# A nanobody against a bacterial CBS domain protein

## The starting interface

The target is a bacterial CBS domain-containing protein, and the binder is a nanobody. Every structure and outcome here comes from a computer model, and none is a laboratory measurement.

Target sequence: MIERAIETEDIRALGLGAPITVRTDATLQEVVETLQARHIGCVLVVDPDGKLAGIFTERDLLTKVALRSLDWSKERVADFMTRDPETLRPEDRIAWALKLMHVGGYRHVPLTDADGRPVGVISVKDIVDYIVDLFPSPVLNLPPEPHQTAFSDGESGGEG

Starting nanobody: QVQLVESGGGLVQAGGSLRLSCVVSGSDLSGYLPGWYRQAPGKQRELVAAIDTEDVADYVDSVKGRFTISKDNAKKTVYLQMNSLKPEDTADYFCNLVARGGKGQSVWGQGTQVTVSS

Predicted structure:
């Protein structure tokens, strides 16, 4: 049941909202303030035409920025973002998002329309929330030691 | 001003365990992304583990399944539980808080040495 839903339903079933975007010339200070104010873990970076240019995440902040002595009010997000990230369309299947996240090590996947404009971001948490909503009673009653297989006999959904 | 004091390092045999603590003074943990970093001799400092805005832990691949980062907001403390230690884990370990608002500053501790003998 979980495996079938993940393989057959498209990303629109996750009910994702509009992405938070910044321009390529935004400073690191502006981006970090946006992450905090919006309570989000990433922003999508758009070029002057509104097309996706990159993604900047809290992981980029922790791995690329925190180690350096930088003036965040002068540094541009475009110098630290992941350029040309792999993307999906909202009509792509949820299973493709899981595949990209597992194989590519991504925790966020941008969604674009046919013109390359951002229309959403899918996260690992969004997929977990979707799975929980499929089987709320069995998941909510799991024992306190989460190392056992929780979701299926086939280990679909990537239990770690 | 915000200050970080690490403790819990030392000498341990391969396969052993240590628990690092990072006590924060001058602020609570809210508004920060806490992390543990390490620097082996002659190497660049690298991220080991961090907790994001959604309280989800992230780890470098070499420590996944062996190390666990956690925090206690009431005690203003960030922990790193290190199990199944290997000689390649030998390094100075540093606690870091990245401010998410205001001036966007990183705050570092002085570090605690971990040595894993074979």
């Amino acid at each position: 049941m979980i495996e079938r839903a993940i393989e057959t339903e498209d990303i629109r079933a996750l009910g994702l909202g509009a992405p938070i975007t910044v321009r390529t010339d935004a400073t690191l200070q502006e981006v970090v303030e946006t992450l905090q104010a919006r309570h989000i873990g990433c922003v999508l970076v758009v070029d002057p035409d509104g097309k996706l240019a990159g993604i900047f995440t809290e992981r980029d902040l922790l791995t690329k920025v925190a180690l350096r002595s930088l003036d965040w009010s002068k540094e541009r997000v475009a110098d630290f973002m992941t350029r040309d990230p792999e993307t999906l369309r909202p009509e792509d299947r949820i299973a493709w998002a899981l595949k990209l996240m597992h194989v590519g090590g991504y925790r966020h996947v941008p969604l674009t329309d046919a013109d390359g404009r951002p229309v959403g971001v899918i996260s690992v948490k969004d997929i977990v929330d979707y799975i929980v909503d499929l089987f709320p009673s069995p998941v909510l009653n799991l024992p306190p030691e989460p190392h056992q297989t929780a979701f299926s006999d086939g280990e679909s959904g990537g239990e770690g | 001003q915000v200050q970080l004091v690490e403790s819990g390092g030392g000498l341990v045999q391969a396969g052993g365990s240590l628990r690092l603590s990072c006590v924060v003074s001058g602020s609570d943990l809210s508004g920060y992304l806490p992390g543990w970093y390490r620097q082996a001799p002659g190497k660049q400092r690298e991220l080991v583990a961090a907790i994001d805005t959604e309280d989800v832990a992230d780890y470098v691949d070499s420590v996944k399944g062996r190390f666990t980062i956690s925090k206690d907001n009431a005690k203003k403390t960030v922990y790193l539980q290190m199990n199944s230690l290997k000689p390649e884990d030998t390094a100075d370990y540093f606690c870091n808080l990245v401010a998410r608002g205001g001036k966007g500053q990183s705050v570092w501790g002085q570090g605690t040495q971990v040595t894993v003998s074979s």

Numbering runs sequentially along each chain, not by an antibody scheme. Residues belong to the binder unless marked as the target's.

Framework residues Y37, R45 and W108 rest on target L67, and L47 on target T63. In CDR1, L33 meets target E58. In CDR2, T53 hydrogen-bonds to that glutamate, while D52 and D58 form salt bridges with target R107 and R59, respectively. In CDR3, V98 lies against target L61 and W72, and R100 pairs with target E58.

Each step mutates the running best, initially this design, and is compared with it.

## CDR3 and the polar residues of CDR2

Problem: Is D58→W/V98→I/A99→F predicted to impair binding?

Solution: No, modelled binding is left about intact. W58 still touches target R59 but cannot form the salt bridge. I98 reaches further, adding target L62 and A66, while F99 only grazes target W72. Gains and losses may cancel, and the starting design stays.

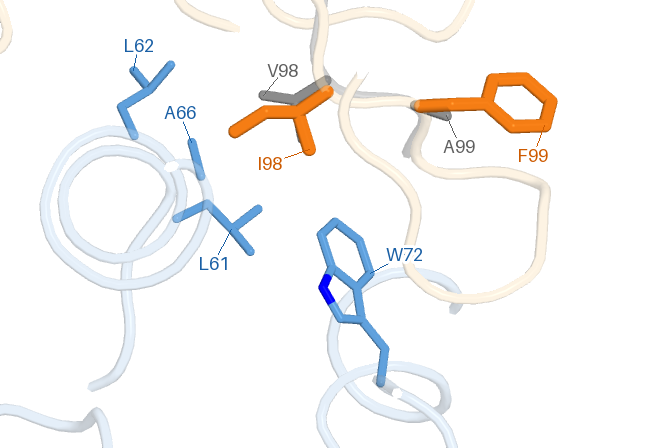
V98→I and A99→F near target L61, L62, A66 and W72, with old side chains gray, new ones orange and target residues blue. Throughout, dashed lines are the polar contacts of just the one model drawn; only those that persist from model to model count as bonds in the text.

Problem: How does N96→D/A99→H change predicted affinity?

Solution: It probably lowers it sharply, so both mutations are dropped. The model cannot place this variant reliably. N96 and A99 only brush the target, so their contacts do not explain the loss.

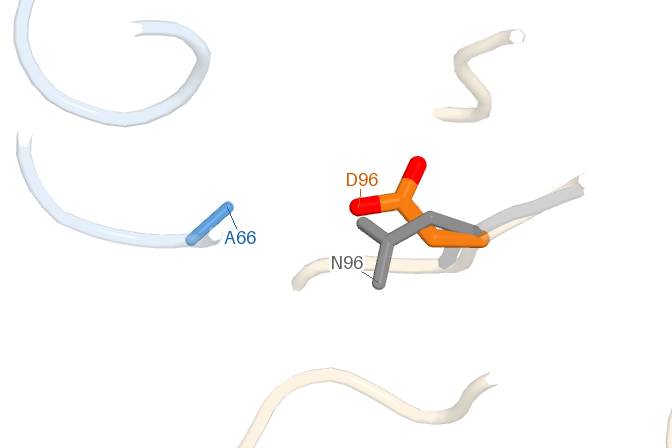
N96→D beside target A66, laid onto the earlier pose.

Problem: Is V56→L/A99→D a predicted gain in affinity?

Solution: No, computed affinity is about unchanged, and neither is kept. Position 56 still skims target R107, and position 99 target W72. Both seem too peripheral for these changes to matter.

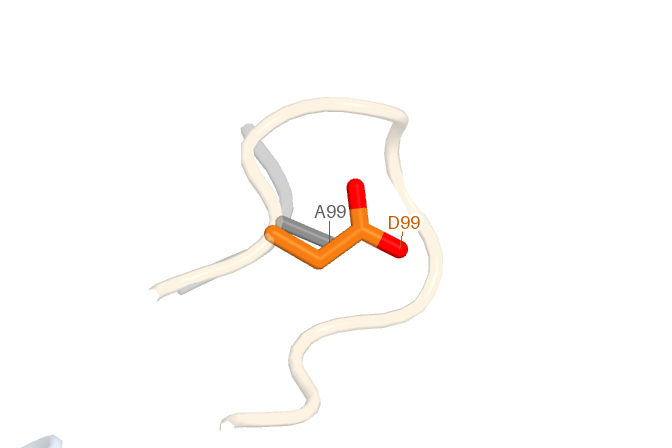
A99→D, with no target residue near enough to draw.

Problem: Is the modelled effect of D58→Q/V98→D/G101→R/G104→W on affinity positive, negative or null?

Solution: Strongly negative, with no dependable pose, and the set is discarded. Q58 gives up the charge that pairs with target R59. D98 would bring a carboxylate against nonpolar target L61 and W72, and replacing two glycines may strain CDR3. Any of these could contribute.

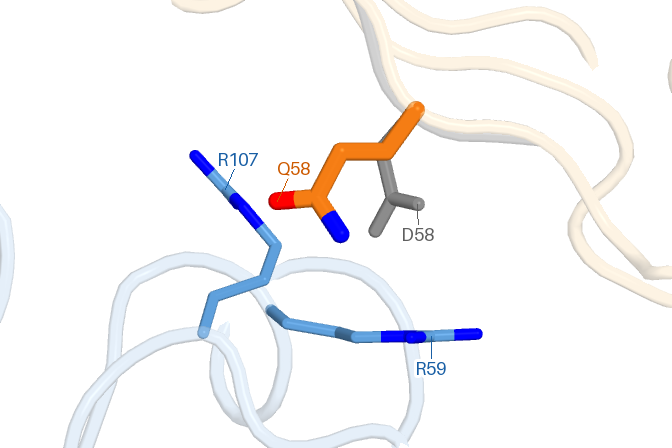
D58→Q near target R59 and R107, laid onto the earlier pose.

Problem: Is D52→V/T53→N/D58→S/G104→H expected to impair binding?

Solution: Yes, predicted binding is severely impaired, and no trustworthy pose emerges. Both aspartates that pair with target arginines are gone, as is the threonine bonded to target E58. CDR2 plausibly loses its anchorage. The starting design remains the running best.

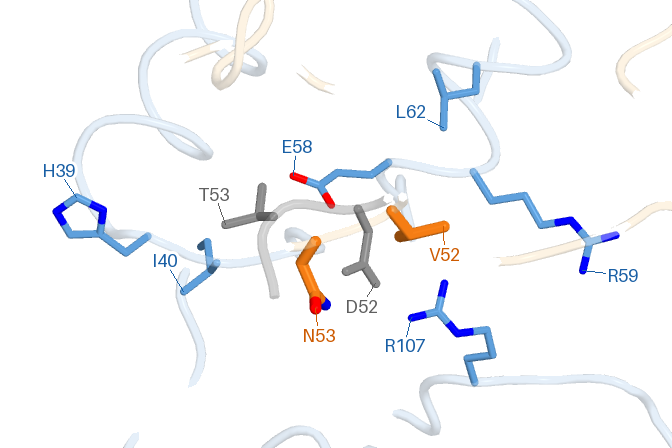
T53→N and D52→V near target E58, R59 and R107, laid onto the earlier pose.

## The surface around target E58 and Q36

Problem: How does L33→M/T53→F/V56→S/Q105→E change modelled affinity?

Solution: It probably raises it, and this variant becomes the running best. Flexible M33 extends beyond target E58 to L61 and L62. F53 trades threonine's hydrogen bonds for packing against target E58, while S56 and E105 make little contact. The pose shifts: Y59 gains a backbone hydrogen bond to target R59, and R100 loses its salt bridge. Added nonpolar contact is a likely reason, though no mutation is isolated.

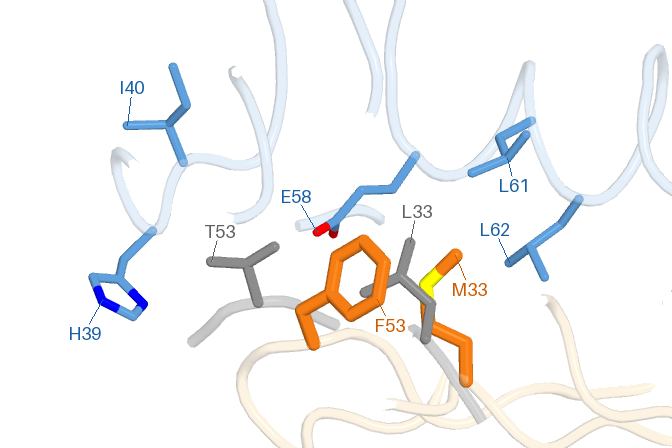
T53→F and L33→M near target E58, L61 and L62.

Problem: Is M33→L/F53→T/E54→R a computed gain in affinity?

Solution: No, predicted affinity falls steeply, and the model finds no convincing placement. Two mutations undo the new packing, and the third reverses a charge beside target H39. The starting design binds in the model with L33 and T53, so R54 may add harm of its own. None is retained.

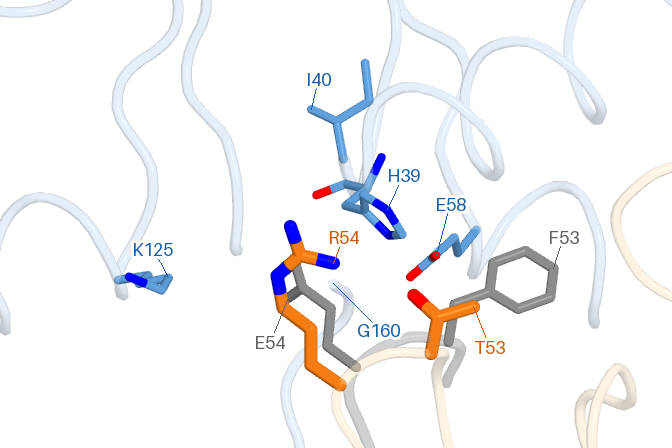
E54→R and F53→T near target H39, I40 and E58, laid onto the earlier pose.

Problem: Is the predicted effect of A99→G/R100→V on affinity positive, negative or null?

Solution: Positive, and both are carried forward. R100, without its salt bridge, only grazes target Q36. Compact V100 instead sits against the target helix at V32 and E33, and its backbone hydrogen-bonds to target Q36. G99 touches little but may let the loop settle. As the pose shifts, L47 meets target R59 and E54 meets target I40.

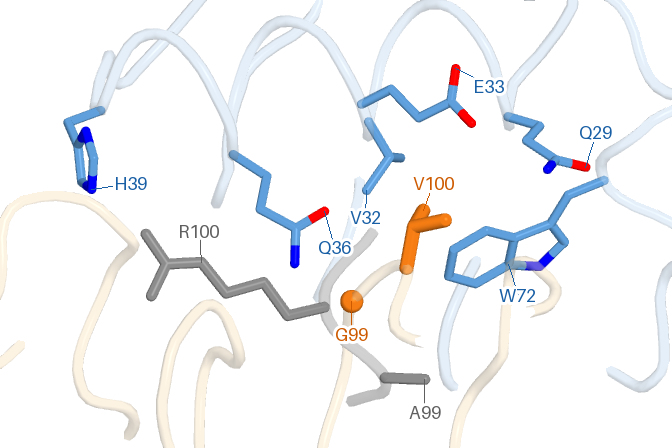
R100→V and A99→G near target V32, E33, Q36 and W72.

Problem: Does M33→L/V100→P/E105→D/S106→G impair binding in the model?

Solution: Yes, predicted binding is weaker, so the running best stands. L33 loses target L61, and G106 lacks the hydroxyl that bonds to the backbone of target A66. P100, which has no amide hydrogen, touches target Q36 without bonding to it. A new contact between D105 and target S69 apparently does not compensate.

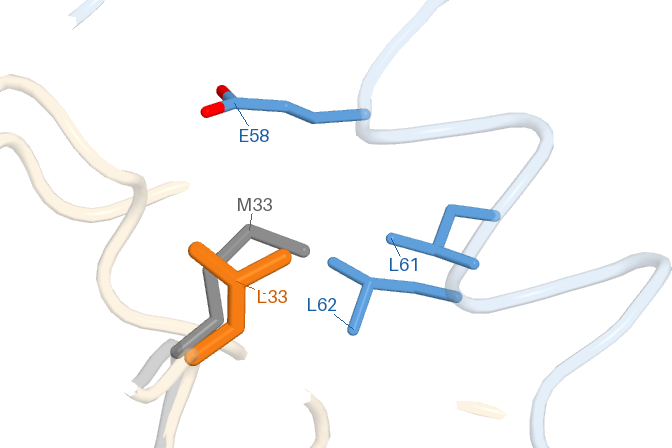
M33→L near target E58, L61 and L62.

Problem: How does F53→R/D58→W change computed affinity?

Solution: It probably lowers it greatly, and the pair is rejected. In the running best, F53 nestles among target V32, L35, Q36, E58 and L61. R53 gains a salt bridge to target E58 and hydrogen bonds to the target backbone, but abandons most of that packing, and the pose moves. W58 forfeits salt bridges to target R59 and R107. Since W58 was tolerated in the first step, the lost ring is the likelier cause, though the background differs.

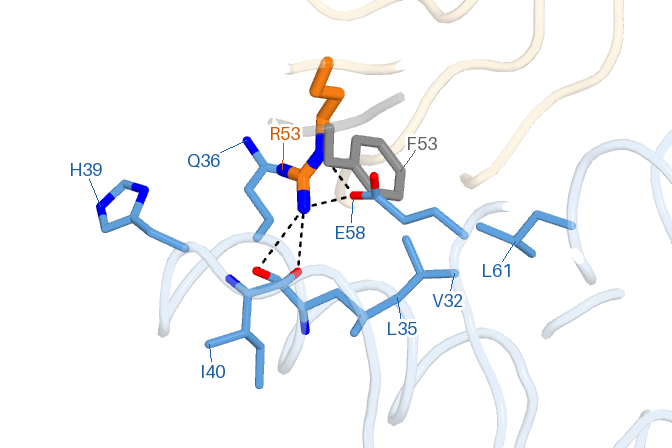
F53→R among target V32, L35, Q36, I40, E58 and L61.

Problem: Is F53→T/V100→P a modelled gain in affinity?

Solution: No, it reduces predicted affinity heavily, and neither is kept. T53 hydrogen-bonds to target E58 but leaves the rest of the ring's pocket. P100 scarcely reaches target Q36, and L47 loses target R59 and L62. Polar bonds again seem a poor exchange for packing.

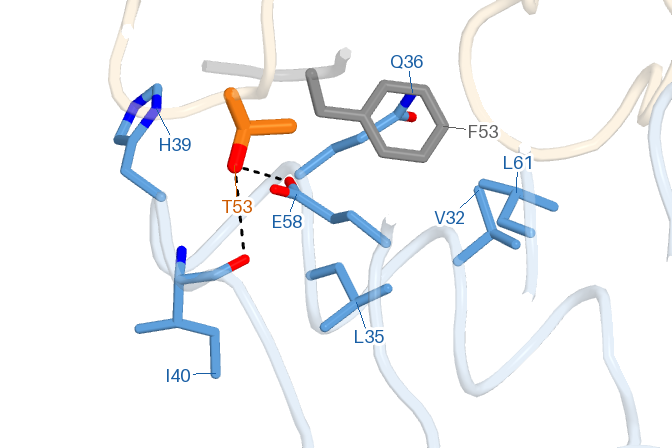
F53→T among target V32, L35, Q36, E58 and L61.

## CDR1 and CDR3 along the target's helices and loops

Problem: Is the computed effect of G31→Q/V100→Y on affinity positive, negative or null?

Solution: Essentially null, so the running best is unchanged. Both positions keep their backbone hydrogen bonds to target Q36, which need no particular side chain. Y100 exchanges target V32 for Q29 while retaining E33, suggesting room for a larger residue.

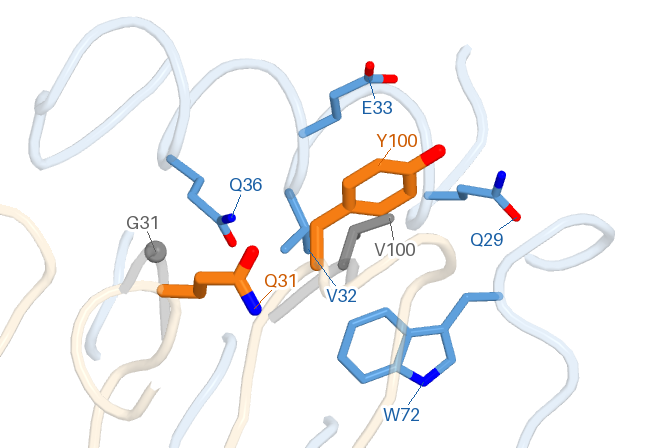
V100→Y and G31→Q near target Q29, V32, E33 and Q36.

Problem: Is G31→P/Y32→V predicted to impair binding?

Solution: No, modelled binding holds about level, and the pair is not adopted. P31 preserves the backbone bond to target Q36, presumably through its carbonyl, and position 32 stays marginal. G99 gains a bond to target Q36, perhaps offsetting contacts lost by L47 and F53.

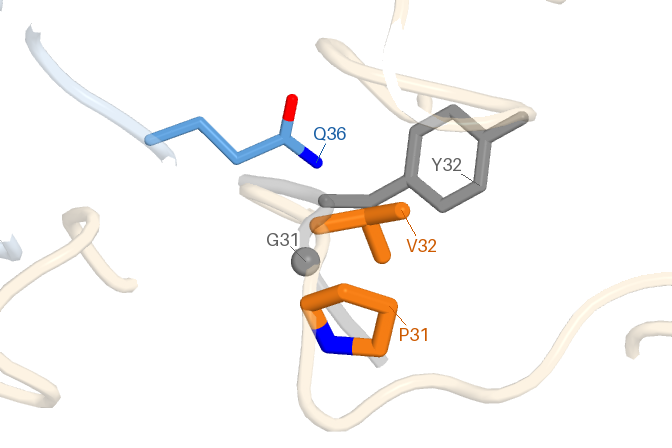
G31→P and Y32→V beside target Q36.

Problem: How does N96→R/G99→S/G102→D/E105→Q change predicted affinity?

Solution: It probably lowers it by a wide margin, and all are dropped. R96 gains a hydrogen bond to the backbone of target A66, but S106 loses its own. D102 and Q105 drift out of contact, and F53 loses target L61. A longer residue at 96 and fewer glycines may distort CDR3, though their effects cannot be separated.

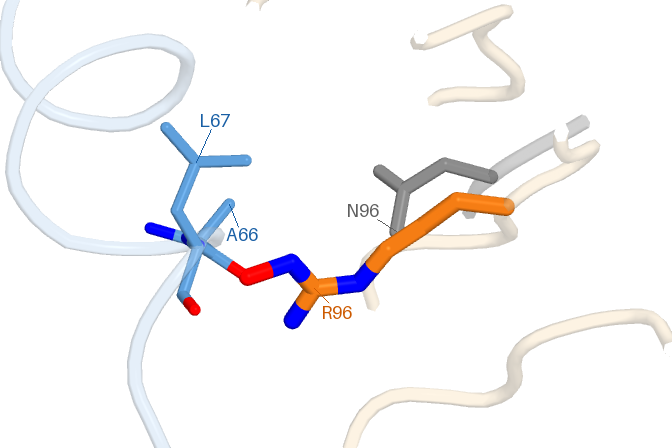
N96→R beside target A66 and L67.

## The central contacts and the loop tips

Problem: Is M33→L/F53→G/V100→P/E105→Q a predicted gain in affinity?

Solution: No, computed affinity drops markedly, so the running best stays. G53 retains only a backbone bond to target E58, and L33 loses target L61 and L62. P100 does find target Q29, V32 and Q36, but that apparently cannot make up for a hollowed center.

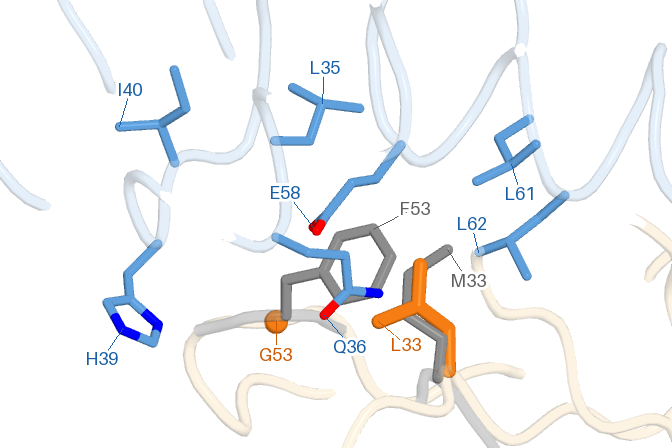
F53→G and M33→L near target L35, E58, L61 and L62.

Problem: Is the modelled effect of Y32→K/M33→L/F53→T on affinity positive, negative or null?

Solution: Negative, and the set is not kept. K32 remains at the margin, while L33 and T53 retreat to target E58 alone. The pose shifts, pairing K103 with target D71 and bonding S56 to target R107. These additions seem not to repay the lost packing, even with V100 present.

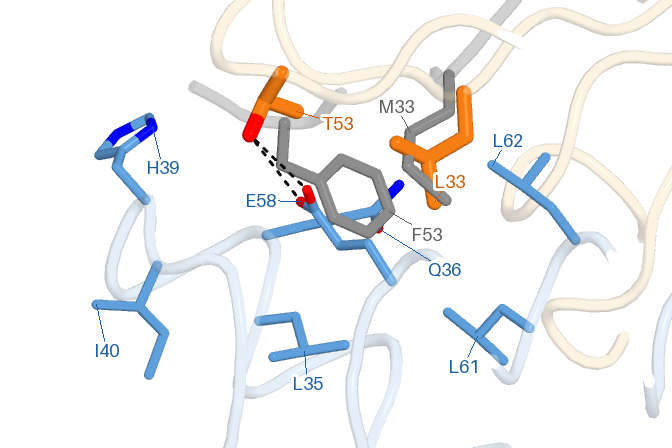
F53→T and M33→L near target L35, E58, L61 and L62.

Problem: Is D55→G/K103→G/G104→F expected to impair binding?

Solution: No, it improves predicted binding and becomes the running best. None of the new residues holds a steady contact with the target. Neighboring E105 now lies against target W72, though also close to negatively charged target D71. The contacts leave the gain largely unexplained; a change in loop shape is one possibility.

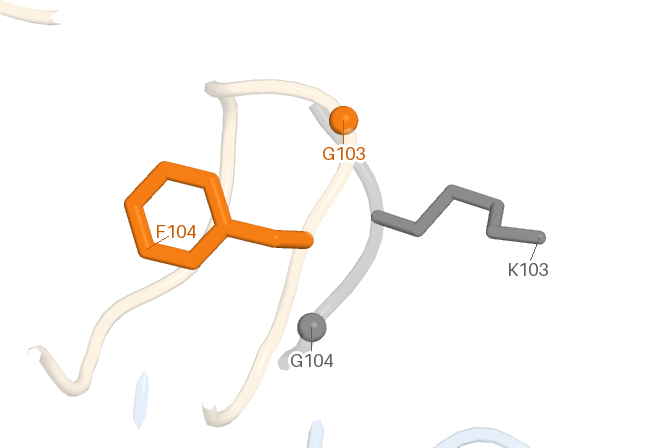
K103→G and G104→F, with the old binder laid onto the new pose and no target residue near enough to draw.

## What this target wants

The last variant is the overall best, with a confidently modelled interface and predicted binding far better than at the start. It carries L33→M/T53→F/D55→G/V56→S/A99→G/R100→V/K103→G/G104→F/Q105→E.

Final nanobody: QVQLVESGGGLVQAGGSLRLSCVVSGSDLSGYMPGWYRQAPGKQRELVAAIDFEGSADYVDSVKGRFTISKDNAKKTVYLQMNSLKPEDTADYFCNLVGVGGGFESVWGQGTQVTVSS

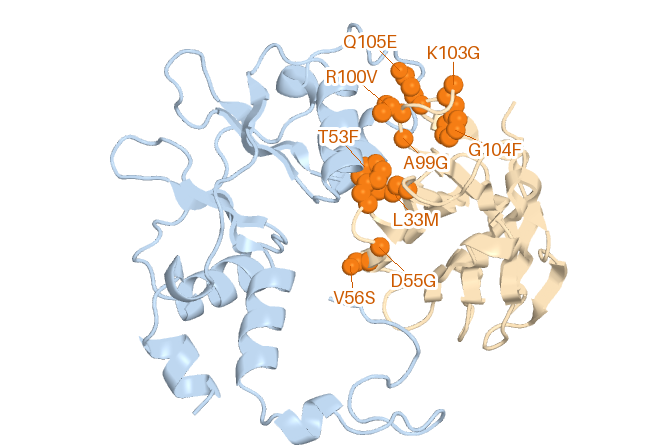
The final complex, with the target pale blue, the binder pale orange and side chains that differ from the start as orange spheres.

The predictions favor a nonpolar center. They prefer an aromatic ring at 53, among target V32, L35, Q36, E58 and L61, and methionine at 33, reaching target L61 and L62. Position 98 suits a branched hydrophobic residue against target L61 and W72. Position 100 suits valine, or tyrosine, with its backbone free to bond to target Q36.

Around this center, the favored design pairs D58 with target R59 and R107, bonds S106 to target A66, and rests its framework on target L62, T63 and L67. Positions 31, 32 and 56 appear tolerant.

The predictions argue against shrinking or charging F53, returning M33 to leucine, placing proline at 100, putting a charge at 96 or 98, and removing both D52 and D58. All of these were tried alongside other mutations, so each warning is an inference.